Client: Which surface of the target does the binder cover? The target is a DUF4258 domain-containing protein from Bacteria candidate phyla, possibly just one domain of it.

Target sequence: MKFRFTHHAEYRVFIERNISAEAIKETIRTPDTVTALPDGVIKCSKKLEAGMLTVVYCKDKNTYIIITAYFK

Starting binder, a 90-residue minibinder: GEELSDEELEEIAEEVLEYAENVEAKDRLDYINKAHDYIDENVKNEEDKKRFARIFVEKLRERGITDYPYVIAAYRDEDDELLDEYAKNQ

Folding the sequences together gives this model.
């Protein structure tokens, strides 16, 4: 499985928020909550050591496209 | 940043819809990036981006658009409440 990030996500997630790709992958693989949004977009959340991480993504074939991620 | 009026944001929302219907992209990521970049060129202030997201989602709802890729614009600004509202009203 491949993970790719939008321009927005690359800057906001890794630079501004310093959220790891590992935390994002874990949240997508084993989420605590999942909300389906229009156009095949998923908002999922997971309670991690650092807090409740929310990840917003969609899929294109075997690729996960990360739109954003943030702690609530 | 430059503050935009609600009327200006409404006009930009219409332009984004027109752009989205006509833009060519290589794949879904390219499409999303192009849509996000178009919005960023026209709405630079962070508070305006949040207001834009709410205006854009309402415009989609008014028109009955449910599978339009530019709903993605509303997803990127981390408005958790907007996203939950949008999910419930589908």
């Amino acid at each position: 499985m491949k993970f790719r990030f939008t321009h927005h996500a690359e800057y906001r997630v890794f630079i501004e928020r310093n959220i790891s790709a590992e935390a994002i992958k874990e949240t997508i693989r084993t989420p605590d909550t999942v909300t389906a949004l229009p156009d095949g977009v998923i908002k999922c959340s997971k309670k991690l050591e650092a807090g409740m991480l929310t990840v917003v993504y969609c899929k294109d074939k075997n690729t996960y496209i990360i739109i954003t991620a943030y702690f609530k | 940043g430059e503050e935009l009026s609600d009327e200006e944001l409404e006009e930009i929302a219409e332009e984004v819809l027109e752009y989205a219907e006509n833009v060519e992209a290589k794949d879904r990521l390219d499409y999303i990036n192009k849509a996000h970049d178009y919005i960023d060129e026209n709405v630079k202030n962070e508070e305006d981006k949040k207001r834009f997201a709410r205006i854009f989602v309402e415009k989609l709802r008014e028109r009955g658009i449910t599978d339009y890729p530019y709903v993605i614009a509303a997803y990127r600004d981390e408005d958790d409440e907007l996203l939950d509202e949008y999910a419930k009203n589908q």

Consultant: It covers a face of strands carrying the target's hydrophobic Val56, Ile65 and Ile67, along with helical His7, His8, Arg12 and Arg17. Charged residues such as Asp39 and Lys43 also line the site. All structures and binding effects here are computed predictions, not experimental findings.

Client: Each round is compared with the baseline, the best design so far. What comes of changing the binder's asparagine 33 to serine and leucine 83 to isoleucine?

Consultant: The pair is predicted to diminish binding. Asn33, in helix 2, hydrogen-bonds to the backbone of target His7, which the shorter serine only grazes. In helix 5, position 83 trades target Lys43 for Leu37. Either edit could be responsible.

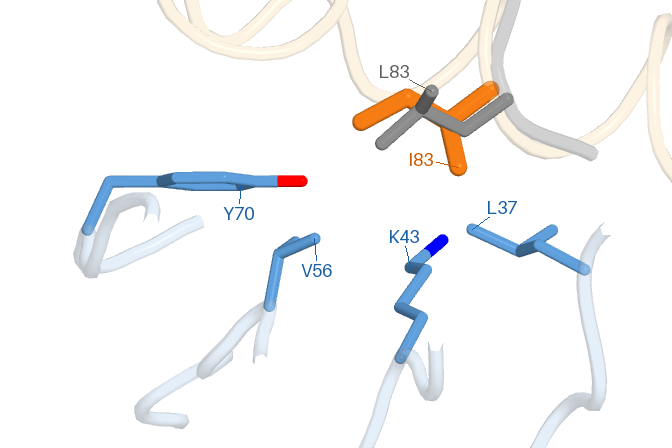
Leucine 83 to isoleucine near target Leu37 and Lys43, with the old side chain gray, the new one orange and target residues blue. Only one of the repeated predictions is pictured each time, with dashes for its possible hydrogen bonds; some don't hold up in repeat predictions, and the text doesn't count them.

Client: What about aspartate 27 to alanine with arginine 28 to tyrosine?

Consultant: This is a far poorer predicted binder. Arg28, in helix 2, forms a salt bridge with target Asp39 and lies against Cys58, Asp60 and Ile65, while the binder's loop residue Asp27 makes little contact. The variant has no reliable modelled placement, so its contacts cannot be read.

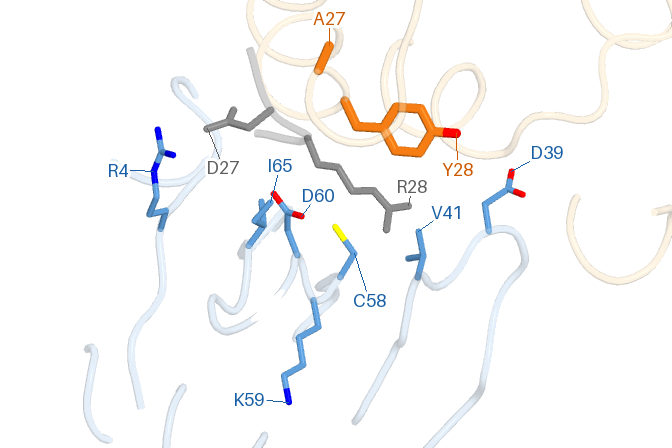
Arginine 28 to tyrosine and aspartate 27 to alanine, with target Arg4, Asp39 and Asp60.

Client: And arginine 28 to tyrosine with alanine 87 to tyrosine?

Consultant: They are predicted to diminish binding. Tyr28 still meets target Cys58, Asp60 and Ile65, but a neutral ring cannot form the Asp39 salt bridge. That loss may outweigh the contacts Tyr87 gains from helix 5 with target Leu37 and Pro38.

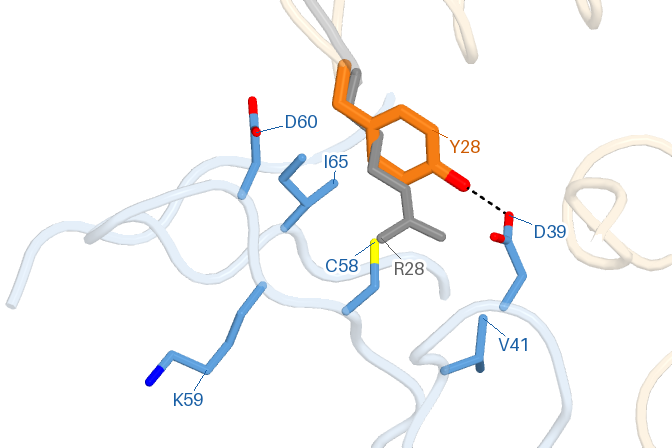
Arginine 28 to tyrosine beside target Asp39, Cys58 and Ile65.

Client: How does glutamate 78 to glycine fare?

Consultant: Predicted binding stays about level. The loop's Glu78 pairs with target Arg17, hydrogen-bonds to Thr68 and rests against Tyr70, whereas glycine only brushes Tyr70. Those exposed polar contacts may bring little net benefit.

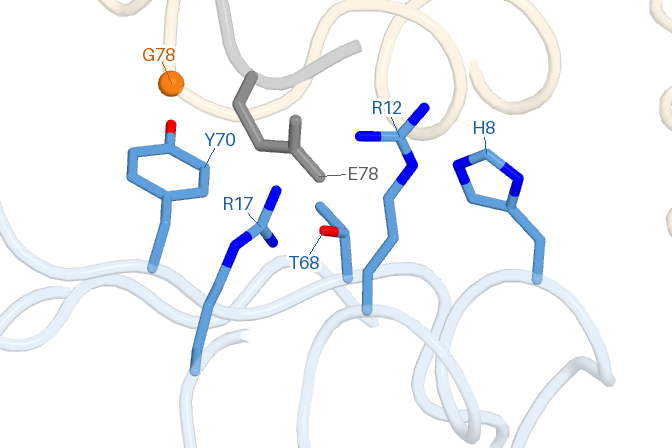
Glutamate 78 to glycine near target Arg17, Thr68 and Tyr70.

Client: Take tyrosine 75 to histidine and arginine 76 to leucine.

Consultant: There is little predicted change. Tyr75, in helix 4, lies against target Val56, and the loop's Arg76 hydrogen-bonds through its backbone to target His8. Neither replacement keeps a lasting contact, so these interactions seem dispensable here.

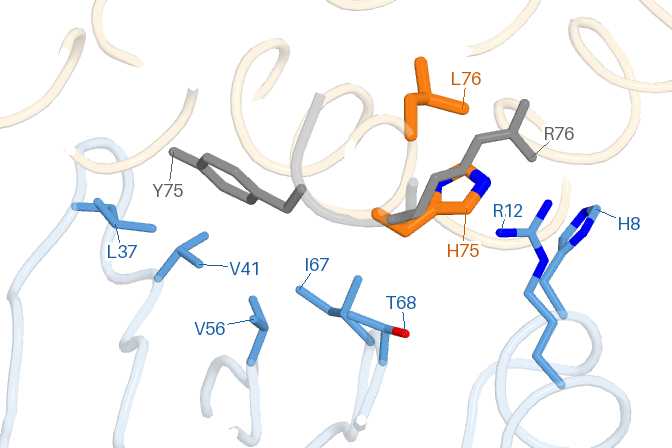
Tyrosine 75 to histidine and arginine 76 to leucine, with target His8 and Val56.

Client: What follows from aspartate 27 to serine with asparagine 33 to serine?

Consultant: They are predicted to diminish binding sharply. Ser33 again loses the bond to target His7, while position 27 stays marginal to the interface. Both Asp27 replacements accompany large losses, so it may steady the start of helix 2, though neither edit is isolated.

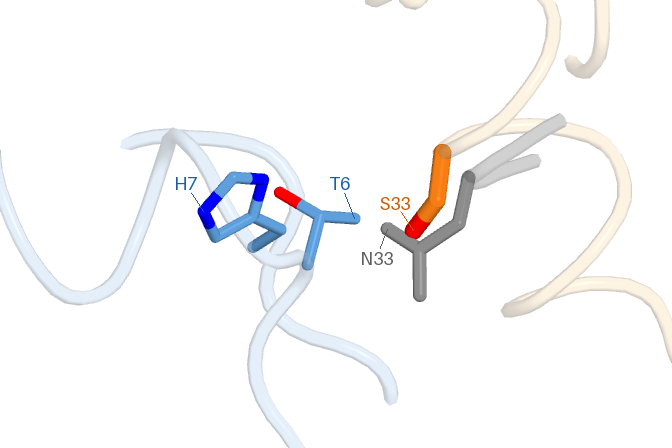
Asparagine 33 to serine beside target Thr6 and His7.

Client: And asparagine 33 to alanine with tyrosine 68 to leucine?

Consultant: That makes a poorer predicted binder. Ala33 touches target Thr6 but has no amide to bond with His7. Loop position 68 loses a faint contact with target Asp39, and the binder's Glu46 loses its salt bridge to target Arg12, so several causes are possible.

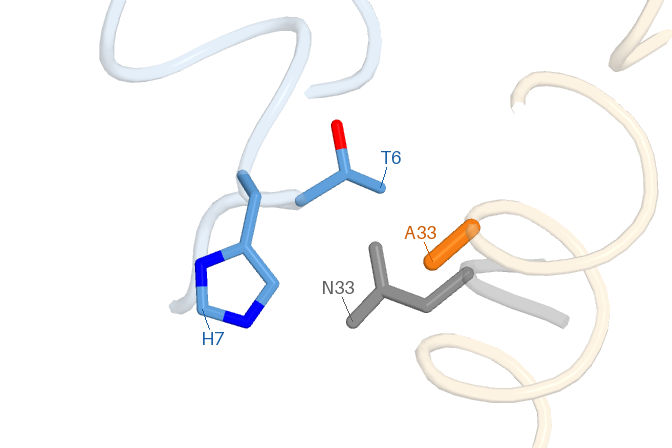
Asparagine 33 to alanine near target Thr6 and His7.

Client: What does histidine 36 to glutamate do?

Consultant: Binding is predicted to be much the same. From helix 2, both side chains only skim target Thr6, His8 and Ile67, which probably leaves room for a negative charge.

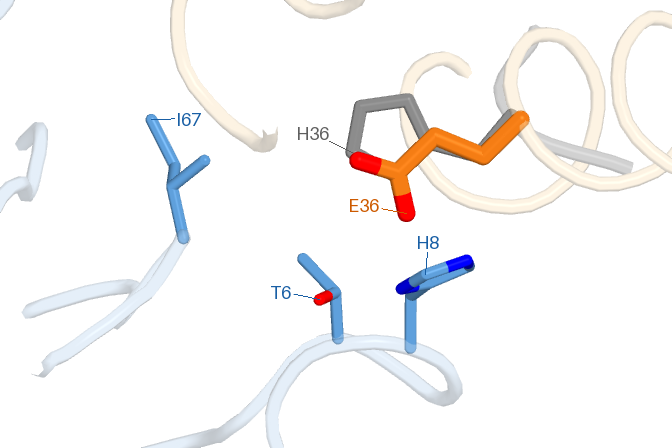
Histidine 36 to glutamate, with target Thr6, His8 and Ile67.

Client: How about aspartate 67 to arginine with tyrosine 70 to phenylalanine?

Consultant: Together they are predicted to boost binding, and both enter the baseline. In helix 4, the binder's Tyr70 has no stable contact, but Phe70 settles against target Ile67; losing the hydroxyl plausibly suits that hydrophobic surface. Loop position 67 remains only loosely near target Asp39, though arginine removes a like charge. The binder's Thr66 and Pro69 also gain contact with target Pro38. Neither edit can take sole credit.

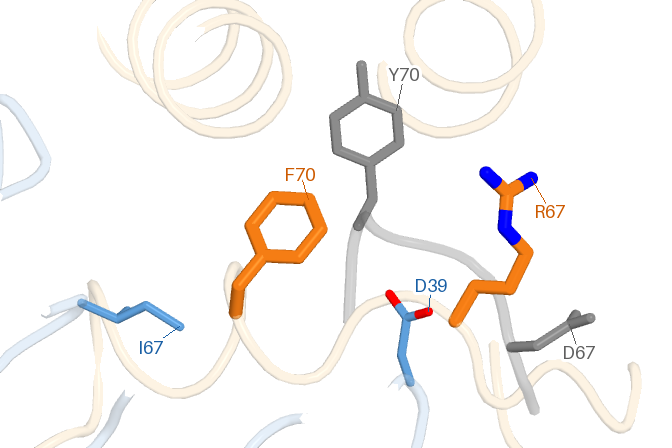
Tyrosine 70 to phenylalanine and aspartate 67 to arginine near target Ile67 and Asp39, with the old binder laid onto the new pose.

Client: What about asparagine 33 to leucine and tyrosine 86 to isoleucine?

Consultant: The result is a poorer predicted binder. Leu33 covers target Thr6 and His7 but, like serine and alanine, lacks the hydrogen bond, suggesting that contact alone is insufficient. Ile86, in helix 5, adds target Leu37 to its Pro38 contact, while the binder's Thr66 and Pro69 leave Pro38.

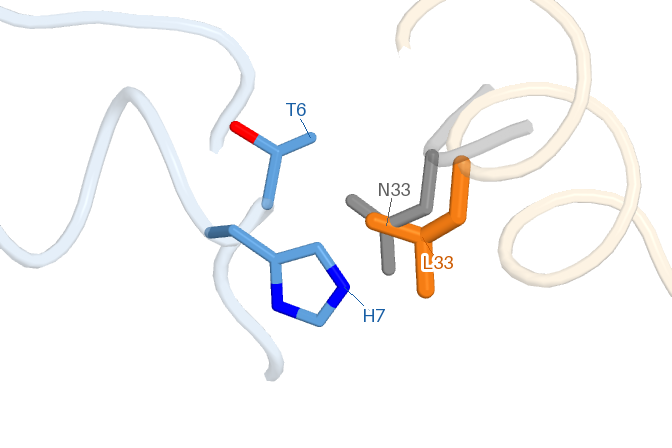
Asparagine 33 to leucine against target Thr6 and His7.

Client: And aspartate 80 to glutamate?

Consultant: Predicted binding hardly moves. Asp80, in helix 5, pairs with target Lys43 and Lys72 and hydrogen-bonds to Tyr70. The longer glutamate keeps only the Lys72 salt bridge, so retaining the charge may be enough.

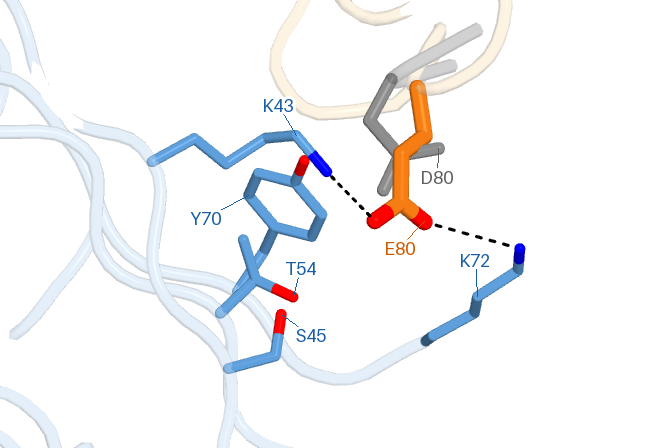
Aspartate 80 to glutamate among target Lys43, Tyr70 and Lys72.

Client: What happens with alanine 74 to leucine and aspartate 77 to valine?

Consultant: These are predicted to diminish binding. In this baseline, Ala74 in helix 4 bonds through its backbone to target His8, while the loop's Asp77 pairs with target Arg17 and bonds to Thr68 and Tyr70. Neither replacement holds a contact. Leucine may be too bulky, and valine lacks the carboxylate.

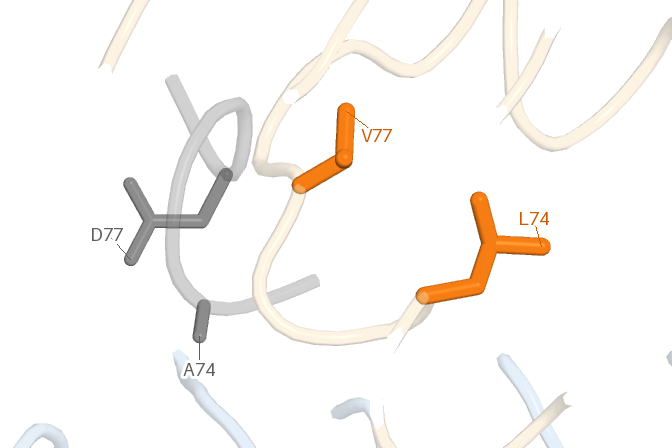
Aspartate 77 to valine and alanine 74 to leucine, with the old binder laid onto the new pose and no target residue near enough to draw.

Client: Consider arginine 67 to methionine with leucine 83 to lysine.

Consultant: This variant is a poorer predicted binder. Lys83 extends the contact with target Leu37 to Lys43 and Val56, but its charge may sit badly beside another lysine and hydrophobic groups. Met67, like arginine, scarcely reaches target Asp39, although it gives up the complementary charge.

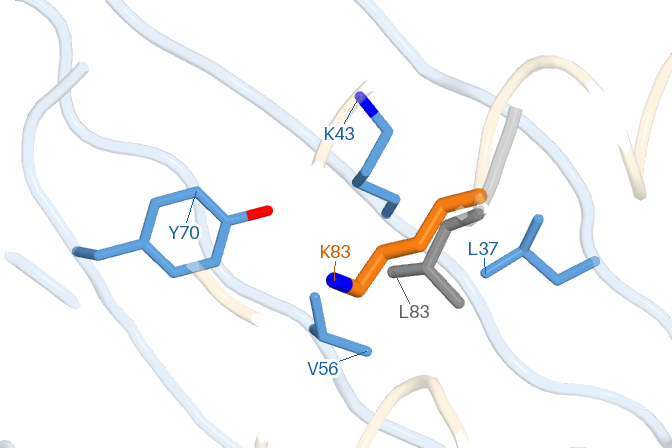
Leucine 83 to lysine, with target Leu37, Lys43 and Val56.

Client: How do aspartate 37 to tyrosine and alanine 73 to proline compare?

Consultant: They leave predicted binding roughly unchanged. Tyr37, in helix 2, turns a faint contact with target His7 into a fuller one. In helix 4, Pro73 loses alanine's light contact with target Val56, Ile67 and Thr68. Gains and losses may cancel.

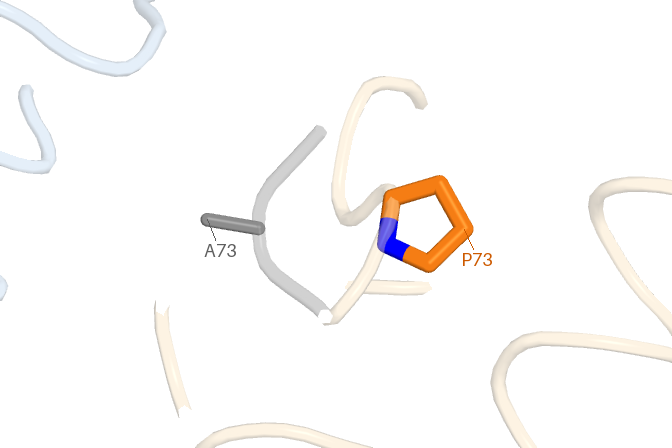
Alanine 73 to proline, with the old binder laid onto the new pose and no target residue near enough to draw.

Client: What about glutamate 78 to glycine on the present baseline?

Consultant: Here it is predicted to boost binding, and it joins the baseline. The salt bridge to target Arg17 goes, but the glycine backbone hydrogen-bonds to target Lys72. With the binder's Asp77 already serving Arg17, flexibility may be worth more than another acid. The same edit is neutral on the starting design, so context matters.

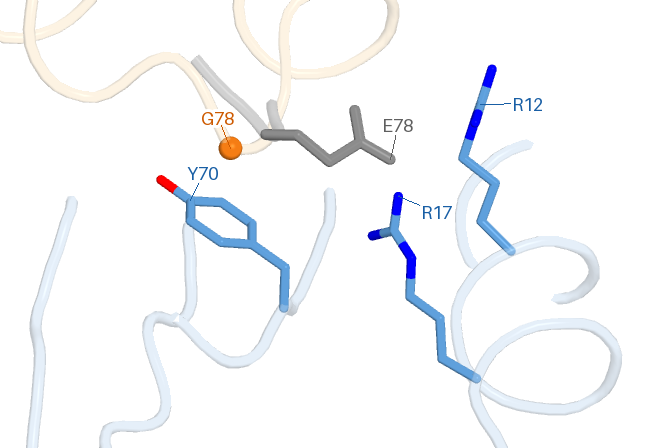
Glutamate 78 to glycine near target Arg17 and Tyr70.

Client: And arginine 28 to leucine with isoleucine 32 to valine?

Consultant: That is a much poorer predicted binder. Leu28 still touches target Asp60 and Ile65 but loses the Asp39 salt bridge, as tyrosine does, along with arginine's hydrogen bonds. In the same helix, the smaller Val32 gives up slight contacts with target Cys58 and Ile65. Losing arginine is the likelier cause, though it is not isolated.

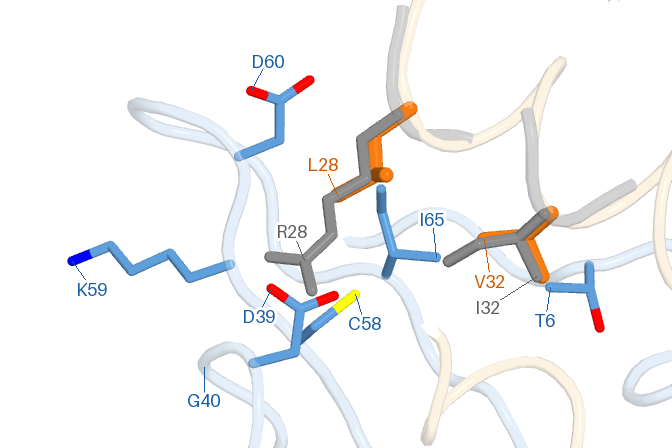
Arginine 28 to leucine and isoleucine 32 to valine, with target Asp39, Cys58 and Ile65.

Client: What does leucine 83 to tyrosine bring?

Consultant: It is predicted to diminish binding. The ring keeps target Lys43 and adds Leu37, yet the binder's Asp37 and Ala74 lose their hydrogen bonds to target His7 and His8. Alongside isoleucine and lysine, this suggests that leucine's particular shape helps seat the binder.

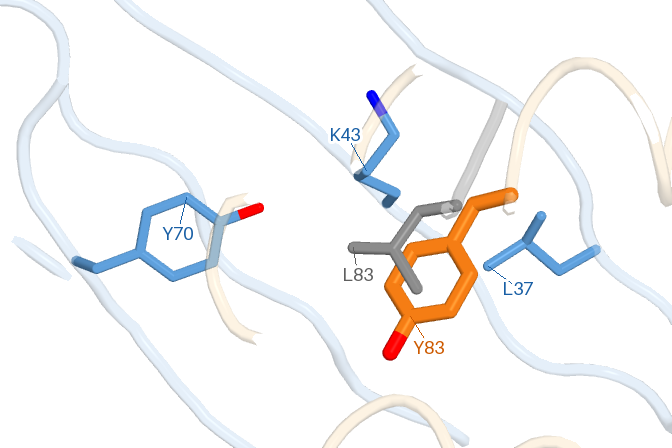
Leucine 83 to tyrosine beside target Leu37 and Lys43.

Client: And leucine 29 to aspartate?

Consultant: This edit is predicted to diminish binding greatly. Leu29, in helix 2, nestles against target Arg4, Thr6 and Ile65. Aspartate gains a salt bridge to Arg4 but loses Thr6 and puts a charge against Ile65. The ion pair apparently cannot repay the lost hydrophobic packing.

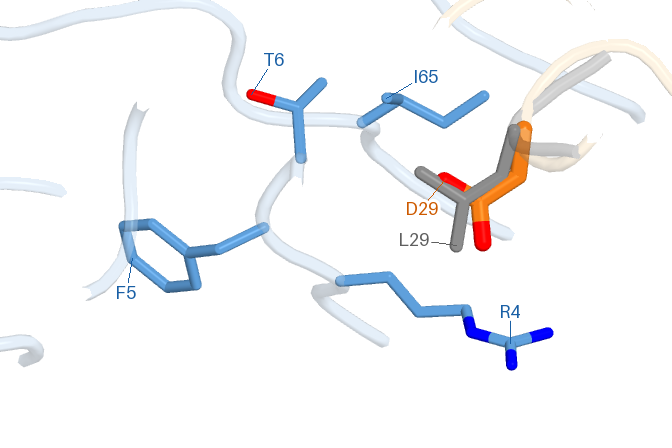
Leucine 29 to aspartate among target Arg4, Thr6 and Ile65.

Client: Which design is best overall?

Consultant: The one combining aspartate 67 to arginine, tyrosine 70 to phenylalanine and glutamate 78 to glycine. It is a far better predicted binder than the start, with a confidently modelled interface.

Final sequence: GEELSDEELEEIAEEVLEYAENVEAKDRLDYINKAHDYIDENVKNEEDKKRFARIFVEKLRERGITRYPFVIAAYRDGDDELLDEYAKNQ

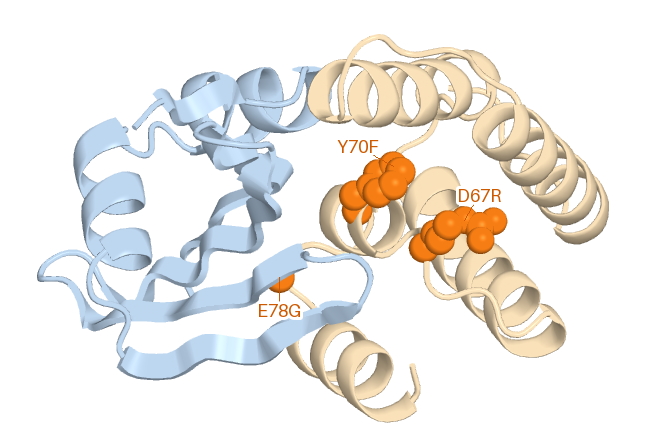
The final complex, with the target pale blue, the binder pale orange and side chains that differ from the start as orange spheres.

Client: So what does this target want from a binder?

Consultant: The predictions favor hydrophobic contact on the strands, with well-placed polar partners around it. In helix 2, that means leucine at 29 against target Ile65, arginine at 28 for target Asp39, and asparagine at 33 for the backbone of target His7, with Asp27 retained just before the helix.

Further along the binder, they favor Arg67 together with Phe70, whose ring meets target Ile67, a small residue at 74 by target His8, aspartate at 77 for target Arg17, and glycine at 78 in this setting. Helix 5 suits an acid at 80 near target Lys72 and leucine at 83 beside target Lys43. The evidence is clearest for positions 29, 78 and 83, where single edits shift the prediction.

The predictions argue against a negative charge at 29, neutral replacements at 28, losing the amide at 33, and swapping leucine at 83 for a larger side chain. An added contact or salt bridge is no reason to expect stronger binding when it displaces a better fit.